Designing an antibody against a glutaredoxin-like protein

How does an antibody grip a surface where oily and charged groups lie side by side? This site on a glutaredoxin-like protein from Pleosporales mixes aromatic and aliphatic side chains with acidic and basic ones. Covering nonpolar surface is generally favorable, but a polar group that loses its water needs a new partner.

Target sequence: MFRATSRLLECQVTFFTRSTCGLCDTAKAVVQNVNKTRPLQYQEINVMEPGQEKWKEVYEFDTPVVHIDKASASETTTSSLKLMHRFKEEEVTKLMDEAERS

Starting antibody Fv: VH: EVQLVQSGAEVKKPGSSVKVSCKASGGTSSIYAFSWVRQAPGQGLEWMGGIIRLFDTLNYAQKFQGRVTITADESTSTAYMELSSLRSEDTAVYYCARTSLDRYLITSWGQGTLVTVSS VL: NFMLTQPHSVSESPGKTVTISCTRSSGSIEDNDVYWYQQRPGSAPTTVIYRYDQRPSGVPDRFSGSIDSSSNSASLTISGLKTEDEADYYCQSSDSTTGDVVFGGGTKLTVL

Modelled complex:
Amino acid sequence: MFRATSRLLECQVTFFTRSTCGLCDTAKAVVQNVNKTRPLQYQEINVMEPGQEKWKEVYEFDTPVVHIDKASASETTTSSLKLMHRFKEEEVTKLMDEAERS
Amino acid sequence: EVQLVQSGAEVKKPGSSVKVSCKASGGTSSIYAFSWVRQAPGQGLEWMGGIIRLFDTLNYAQKFQGRVTITADESTSTAYMELSSLRSEDTAVYYCARTSLDRYLITSWGQGTLVTVSS
Amino acid sequence: NFMLTQPHSVSESPGKTVTISCTRSSGSIEDNDVYWYQQRPGSAPTTVIYRYDQRPSGVPDRFSGSIDSSSNSASLTISGLKTEDEADYYCQSSDSTTGDVVFGGGTKLTVL
């Protein structure tokens, strides 16, 4: 008897970027590759845009940053699970597993 | 914009300790990474150490290991640097600095605190 | 640990171009980003270049940074020199293995 894999809710993944960011394309591709085999809810914040002053103050010089939150999270915060600058697919999936347990 | 305001100048005797404070204000006021850098009169910049609150990491330059203590109080957005067993060659301007989260880029500098060590 | 070596002083005329070198004694310049700071007399330093060639907001594009892997060095280049550029300039880099942060000895730029 074959059973399809079921998933309750997808992790929220927030990608922090800026307009002049040499590492951002590579890091974004890592997240996109994870999404191909393990669906996630992708959101993107350009920290330099008007209205993003909170995130600019924290991350202006640290992009790319990715936050990983459980599906039910109402917002992303500085306490969220995160990876910065250079990271690999297995690091992303490890934090997705951790977010799902919380 | 975040501003870093340091405690005032101090005159100390050899063998004593000094504790310099650095309060962040403006913006969200949450500061996640601090470093301390000193500059003796007419000399260059010298990194003393830093703290990254988001990752609970703390690093000291080897030269200051055992004499420097760097702490932060998140509730008041204040960082502290304490230097013990002061000597005349510790006379310097001590800067606090807000850093990138990898500690390597200084994004904001405090105004500096002159510490004079004399007998 | 490692050292960053800068020339002690450089001078050049207004309108001209100057280059300040920063040579790393061990470890690769390519593996550890370089940062540049300007310090005018009596003032705290300010950042002019980060991650080898990036400018913070408000830094003129006549400030540029580069690296040369074959000489294990970074350079700060200031074109169209102005008298207000007269300052001390420090490079900075790191050893990501140990967490050490190291400044170069500083270069005094005179604009005459």

All structures here, and all verdicts on binding, are computed rather than measured. Antibody residues are marked VH or VL, and unmarked residues belong to the target. Numbering is sequential along each chain. Each design is compared with the parent sequence, the best one so far.

1. Problem: Is VH S100V tolerated without loss of affinity? Solution: Yes, and predicted affinity improves greatly. In CDR-H3, VH Ser100 only grazes Asp62, whereas valine packs against both Phe61 and Asp62. Its branched, nonpolar side chain probably fills space beside the aromatic ring. Other contacts shift too, with VH Leu54 replacing VH Phe55 against Met84. This design becomes the parent sequence.

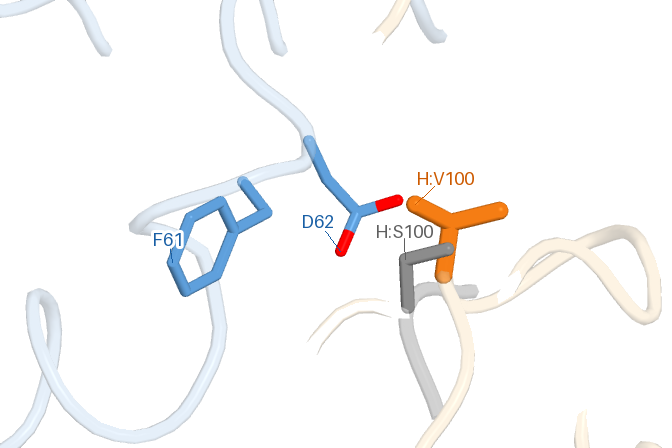
VH S100V beside Phe61 and Asp62, with the old side chain gray, the new one orange and target residues blue. Dashes in these pictures mark polar contacts in a single prediction; the text counts only contacts that most of the models share.

2. Problem: What impact do VH S29L, V100A and D102G with VL E30D have on binding strength? Solution: Predicted strength drops sharply. The mutations alter the VH Val100 that rests on Phe61 and the residues that hydrogen-bond to Glu57 and His85, while VL Glu30 has no consistent contact to lose. No reliable pose emerges, and no single mutation can be blamed.

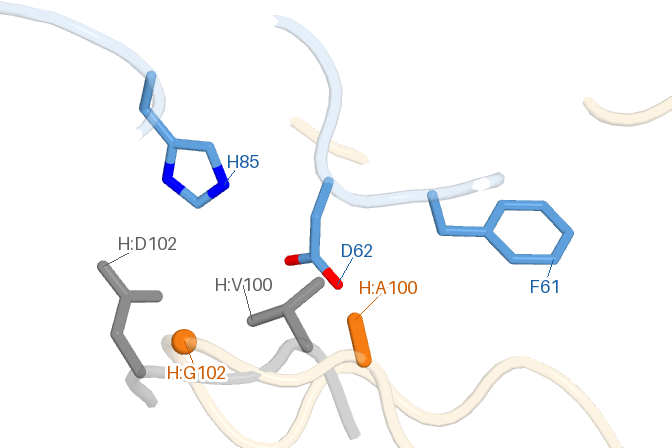
VH V100A and D102G with Phe61, Asp62 and His85.

3. Problem: With VH R98L and VL R51P, Y52F and S57G, does the antibody become less sticky toward the target? Solution: Yes, it is predicted to be much less sticky. In the parent sequence, VH Arg98 hydrogen-bonds to the backbone of Glu57 and Val58, and VL Arg51 to that of Phe61 and Thr63. Leucine and proline side chains cannot donate such bonds, a plausible cause, although the new complex is too uncertain to inspect.

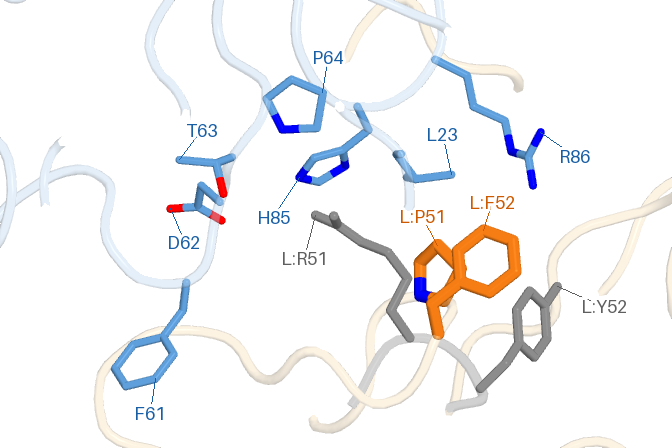
VL R51P and Y52F with target residues including Leu23, Phe61, Thr63 and Arg86.

4. Problem: Should a design with VH G26F, S29H, L54Y and L101K bind worse than the parent sequence? Solution: Yes, it is expected to bind far worse, and it cannot be placed reliably on the target. VH Leu101 normally nestles against Tyr59, Asp62 and Met84. Lysine may be costly to bury there, though the three new rings could also crowd the interface.

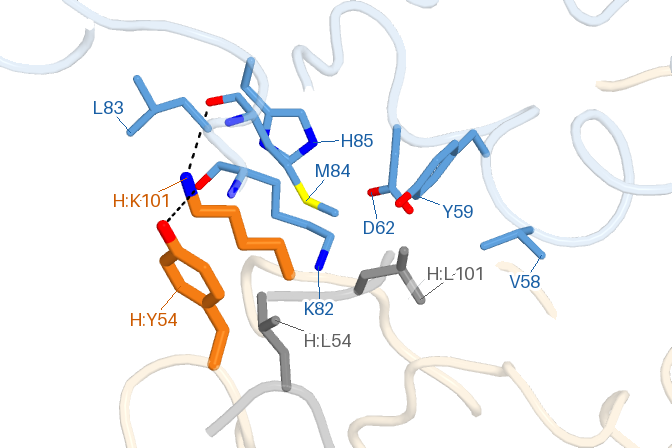
VH L101K and L54Y with target residues including Tyr59, Asp62 and Met84.

5. Problem: How would VH S29R change engagement with the target? Solution: Modelled engagement stays about the same, so the mutation is not kept. In CDR-H1, serine hydrogen-bonds to the Glu57 backbone and touches Val58. Arginine keeps that Val58 contact, bonds to the Val58 backbone instead and forms a salt bridge with Asp62. The cost of ordering and desolvating a long, charged side chain may cancel the gain.

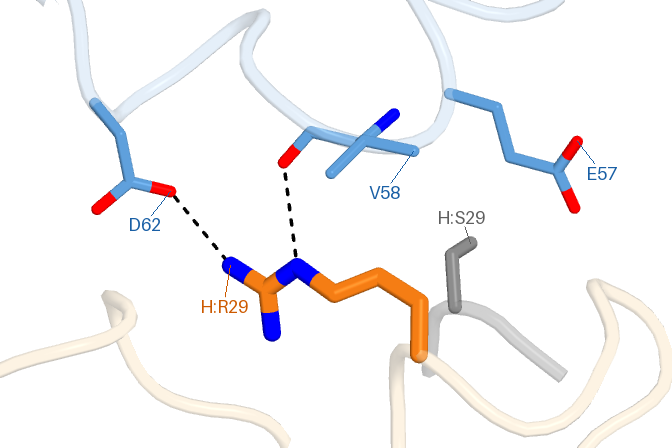
VH S29R with Glu57, Val58 and Asp62.

6. Problem: Suppose VH D102L were present. Would the antibody be a poorer binder? Solution: Yes, the prediction is a poorer one. Aspartate hydrogen-bonds to His85 but sits near the like-charged Asp62. Leucine removes that repulsion and lies against Met84 and His85, yet it gives up the hydrogen bond, and VH Arg98 loses its bond to Val58. For leucine, the trade apparently does not pay.

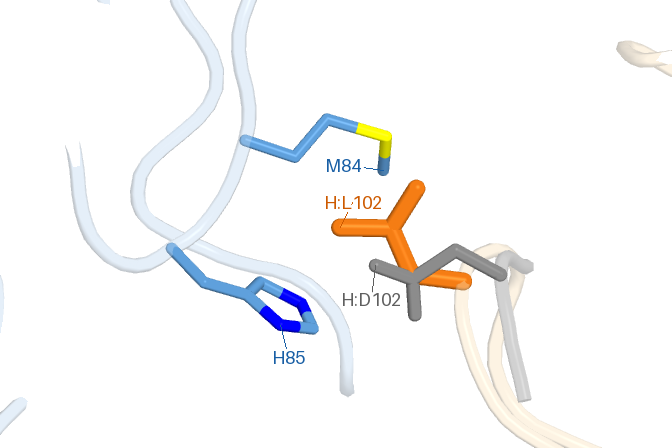
VH D102L with Met84 and His85.

7. Problem: Can the antibody take VH V100A without losing affinity? Solution: No, much of the computed affinity is lost. Alanine no longer reaches Phe61 and only brushes Asp62, and VH Leu54 slips off Met84. This resembles the original serine, suggesting that the position needs bulk and that being nonpolar is not enough.

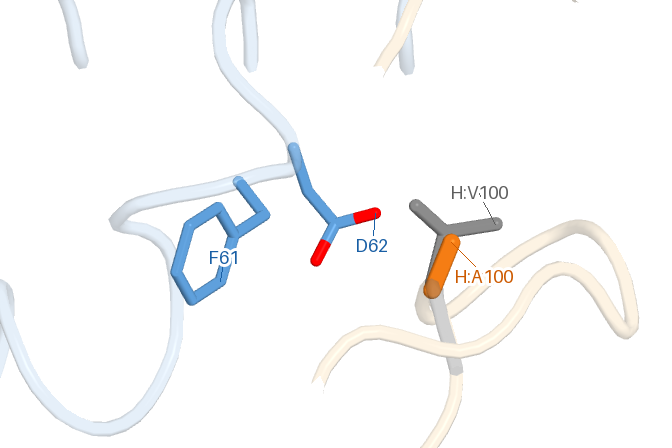
VH V100A with Phe61 and Asp62.

8. Problem: What do VH S29Y and V100D with VL R51W and S57V do to binding strength? Solution: Predicted strength falls steeply, with no trustworthy pose. Aspartate at VH 100 would put a negative charge next to Asp62, and tryptophan at VL 51 is unlikely to reproduce arginine's bonds to the target backbone. Either could contribute, but neither is tested alone.

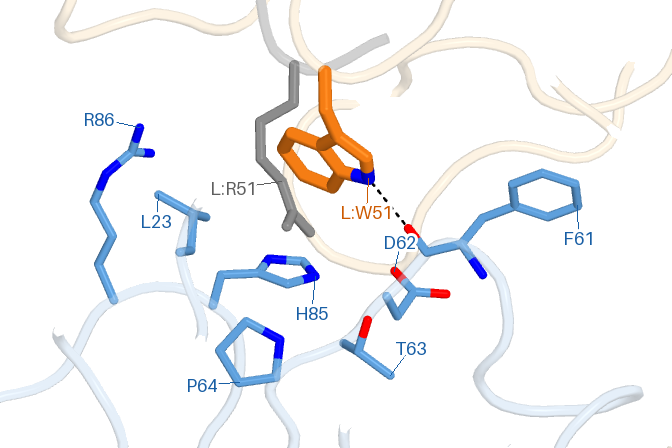
VL R51W with target residues including Leu23, Phe61 and Thr63.

9. Problem: Do VH L101H, D102V and T107V with VL E30R make the antibody less sticky? Solution: No, it is predicted to be stickier, and all four enter the parent sequence. VH His101 keeps leucine's contacts with Tyr59, Asp62 and Met84 and adds a hydrogen bond to the Val58 backbone. VH Val102 trades a bond to His85 for packing against Met84 and His85, and removes the charge near Asp62. VH Val107 stays on Phe61, while VL Arg30 just reaches Arg86. The gain belongs to the set as a whole.

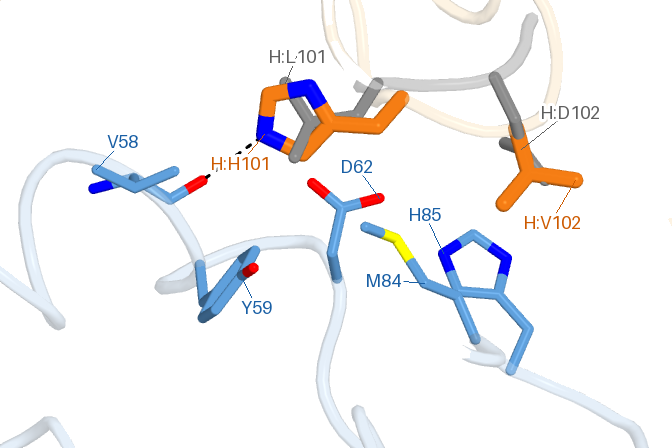
VH L101H and D102V with Val58, Tyr59, Asp62, Met84 and His85.

10. Problem: Should we expect worse binding from VH G26Y, L54T and F55L with VL R51H? Solution: Yes, computed binding is far worse, and the pose is unresolved. In the parent sequence, VH Phe55 covers Lys82 and Met84, and VL Arg51 touches Leu23 while bonding to Thr63 and His85. Shorter replacements may fall short of these partners, but the four effects cannot be separated.

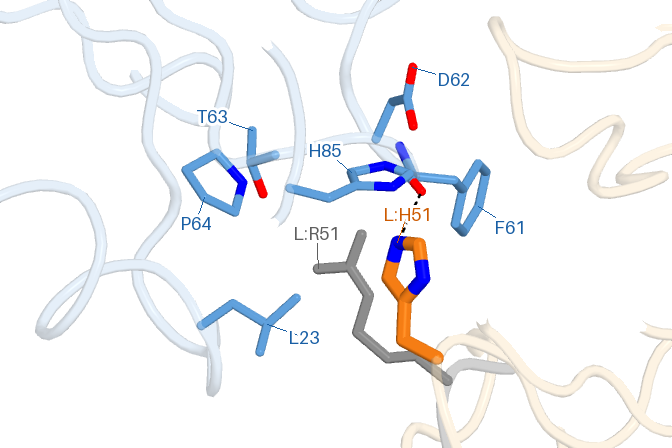
VL R51H with target residues including Leu23, Thr63 and His85.

11. Problem: How does VH R103G affect engagement? Solution: It strengthens predicted engagement and joins the parent sequence. Neither arginine nor glycine makes a lasting target contact at this CDR-H3 position, so contacts do not explain the gain. Glycine might let the loop settle more comfortably.

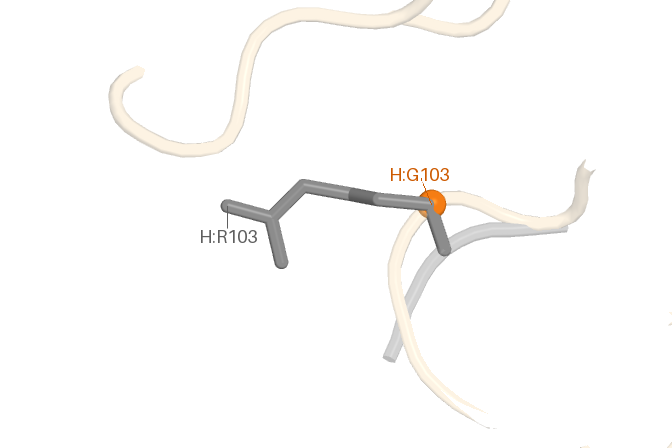
VH R103G, with no target residue close enough to draw.

12. Problem: If VH V102D were present, would this be a poorer binder? Solution: Yes, a far poorer one in the model. Restoring aspartate removes the valine that lies against Met84 and His85, and no dependable pose remains. Repulsion from Asp62 may return. Valine is thus favored in this loop, while leucine's earlier setback suggests that side-chain shape or the surrounding sequence also matters.

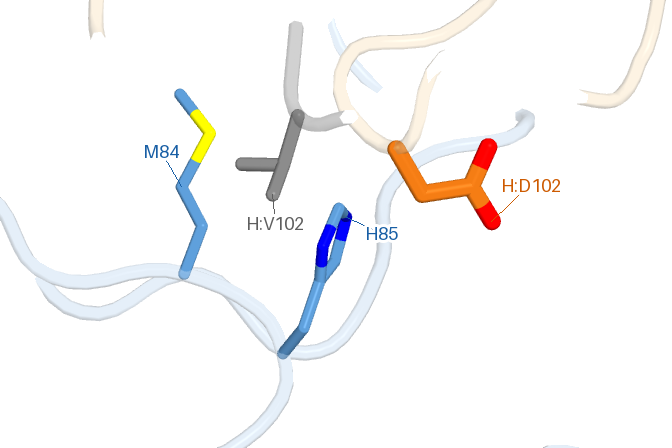
VH V102D with Met84 and His85.

13. Problem: Is VH S29D tolerated? Solution: Yes, with predicted affinity about unchanged, and the parent sequence keeps serine. That serine hydrogen-bonds to Glu57, whereas aspartate holds no stable contact. Together with the arginine result, this suggests that the contacts at this position contribute little overall.

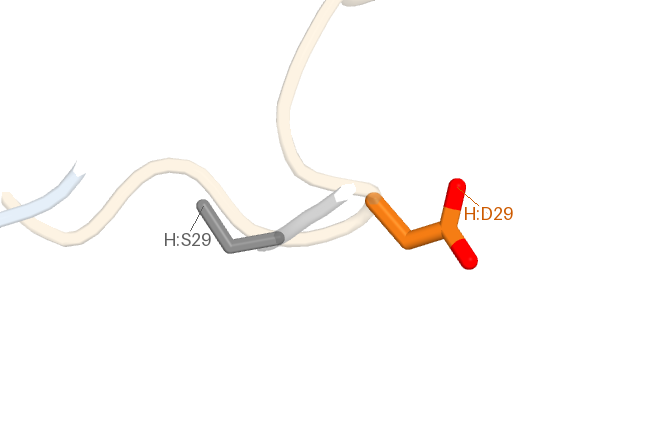
VH S29D, with the old binder laid onto the new pose and no target residue close enough to draw.

14. Problem: What is the impact of VH V100A on the current parent sequence? Solution: Computed binding strength decreases greatly. Valine's packing against Phe61 and Asp62 dwindles to a glancing touch. New contacts elsewhere, including a hydrogen bond from VL Asp33 to His85, evidently do not compensate. The preference for valine holds in both versions of the loop.

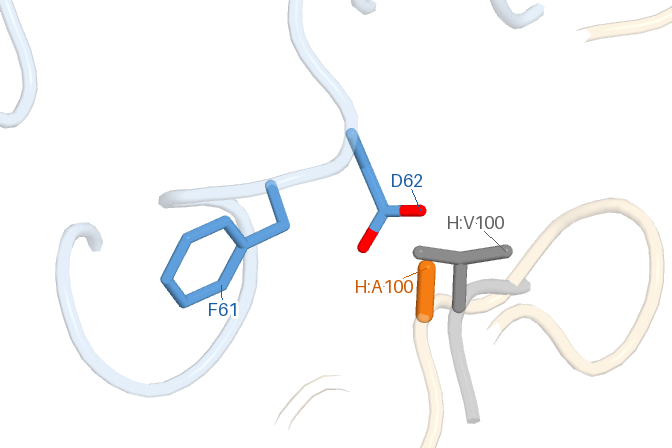
VH V100A with Phe61 and Asp62.

15. Problem: With VH S29T and V107L plus VL Y35W and Y52H, is the antibody less sticky? Solution: Yes, it is modelled as much less sticky. VH Leu107 still meets Phe61, but VH Thr29 loses the bonds to Glu57, and VL Trp35 loses a faint contact with Phe61. VL His52 merely skims Arg86, where tyrosine forms a hydrogen bond, and VL Tyr50 lets go of Arg18. Since VH 29 is tolerant, the VL losses are plausible causes, though none is isolated.

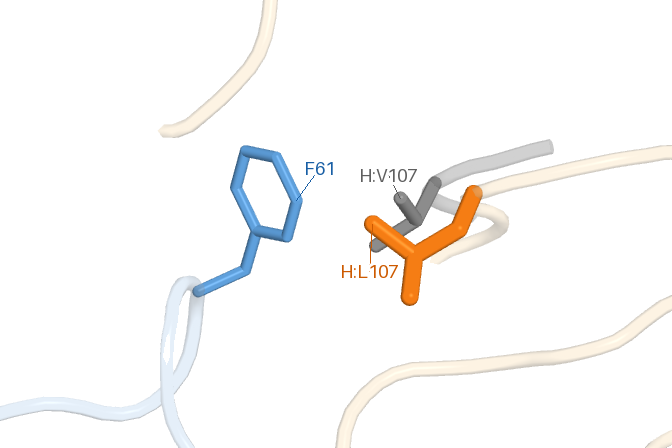
VH V107L with Phe61.

The best design overall is design 11, carrying VH S100V, L101H, D102V, R103G and T107V with VL E30R. It is predicted to bind far better than the start, and its interface is modelled with confidence.

Final sequence: VH: EVQLVQSGAEVKKPGSSVKVSCKASGGTSSIYAFSWVRQAPGQGLEWMGGIIRLFDTLNYAQKFQGRVTITADESTSTAYMELSSLRSEDTAVYYCARTVHVGYLIVSWGQGTLVTVSS VL: NFMLTQPHSVSESPGKTVTISCTRSSGSIRDNDVYWYQQRPGSAPTTVIYRYDQRPSGVPDRFSGSIDSSSNSASLTISGLKTEDEADYYCQSSDSTTGDVVFGGGTKLTVL

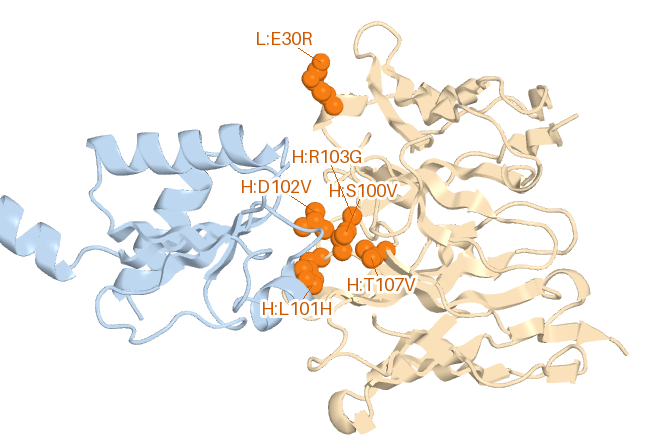
The whole final complex, with the target pale blue, the antibody pale orange and side chains that differ from the start as orange spheres.

What does this target want? The predictions favor a CDR-H3 that fits compact, mostly nonpolar side chains around Phe61, Asp62, Met84 and His85. Valines at VH 100 and 102 have the clearest support. Histidine at VH 101 combines packing with hydrogen bonding, and valine at VH 107 touches Phe61, although both arrive in a group. Glycine is preferred to arginine at VH 103.

Around this center, the models favor polar partners: VH Arg98 for the Glu57 backbone, VL Arg51 for the Thr63 backbone and His85, VL Tyr50 for Arg18, and VL Arg30, VL Asp33 and VL Tyr52 for Arg86. VH Phe55 adds aromatic packing against Lys82 and Met84. None of these is tested alone, while VH 29 accepts either charge.

The predictions argue against shrinking VH 100, returning aspartate to VH 102, or assuming that any hydrophobic residue will serve there. They also counsel caution in replacing VH Arg98 or VL Arg51, since every combination that does so fares far worse.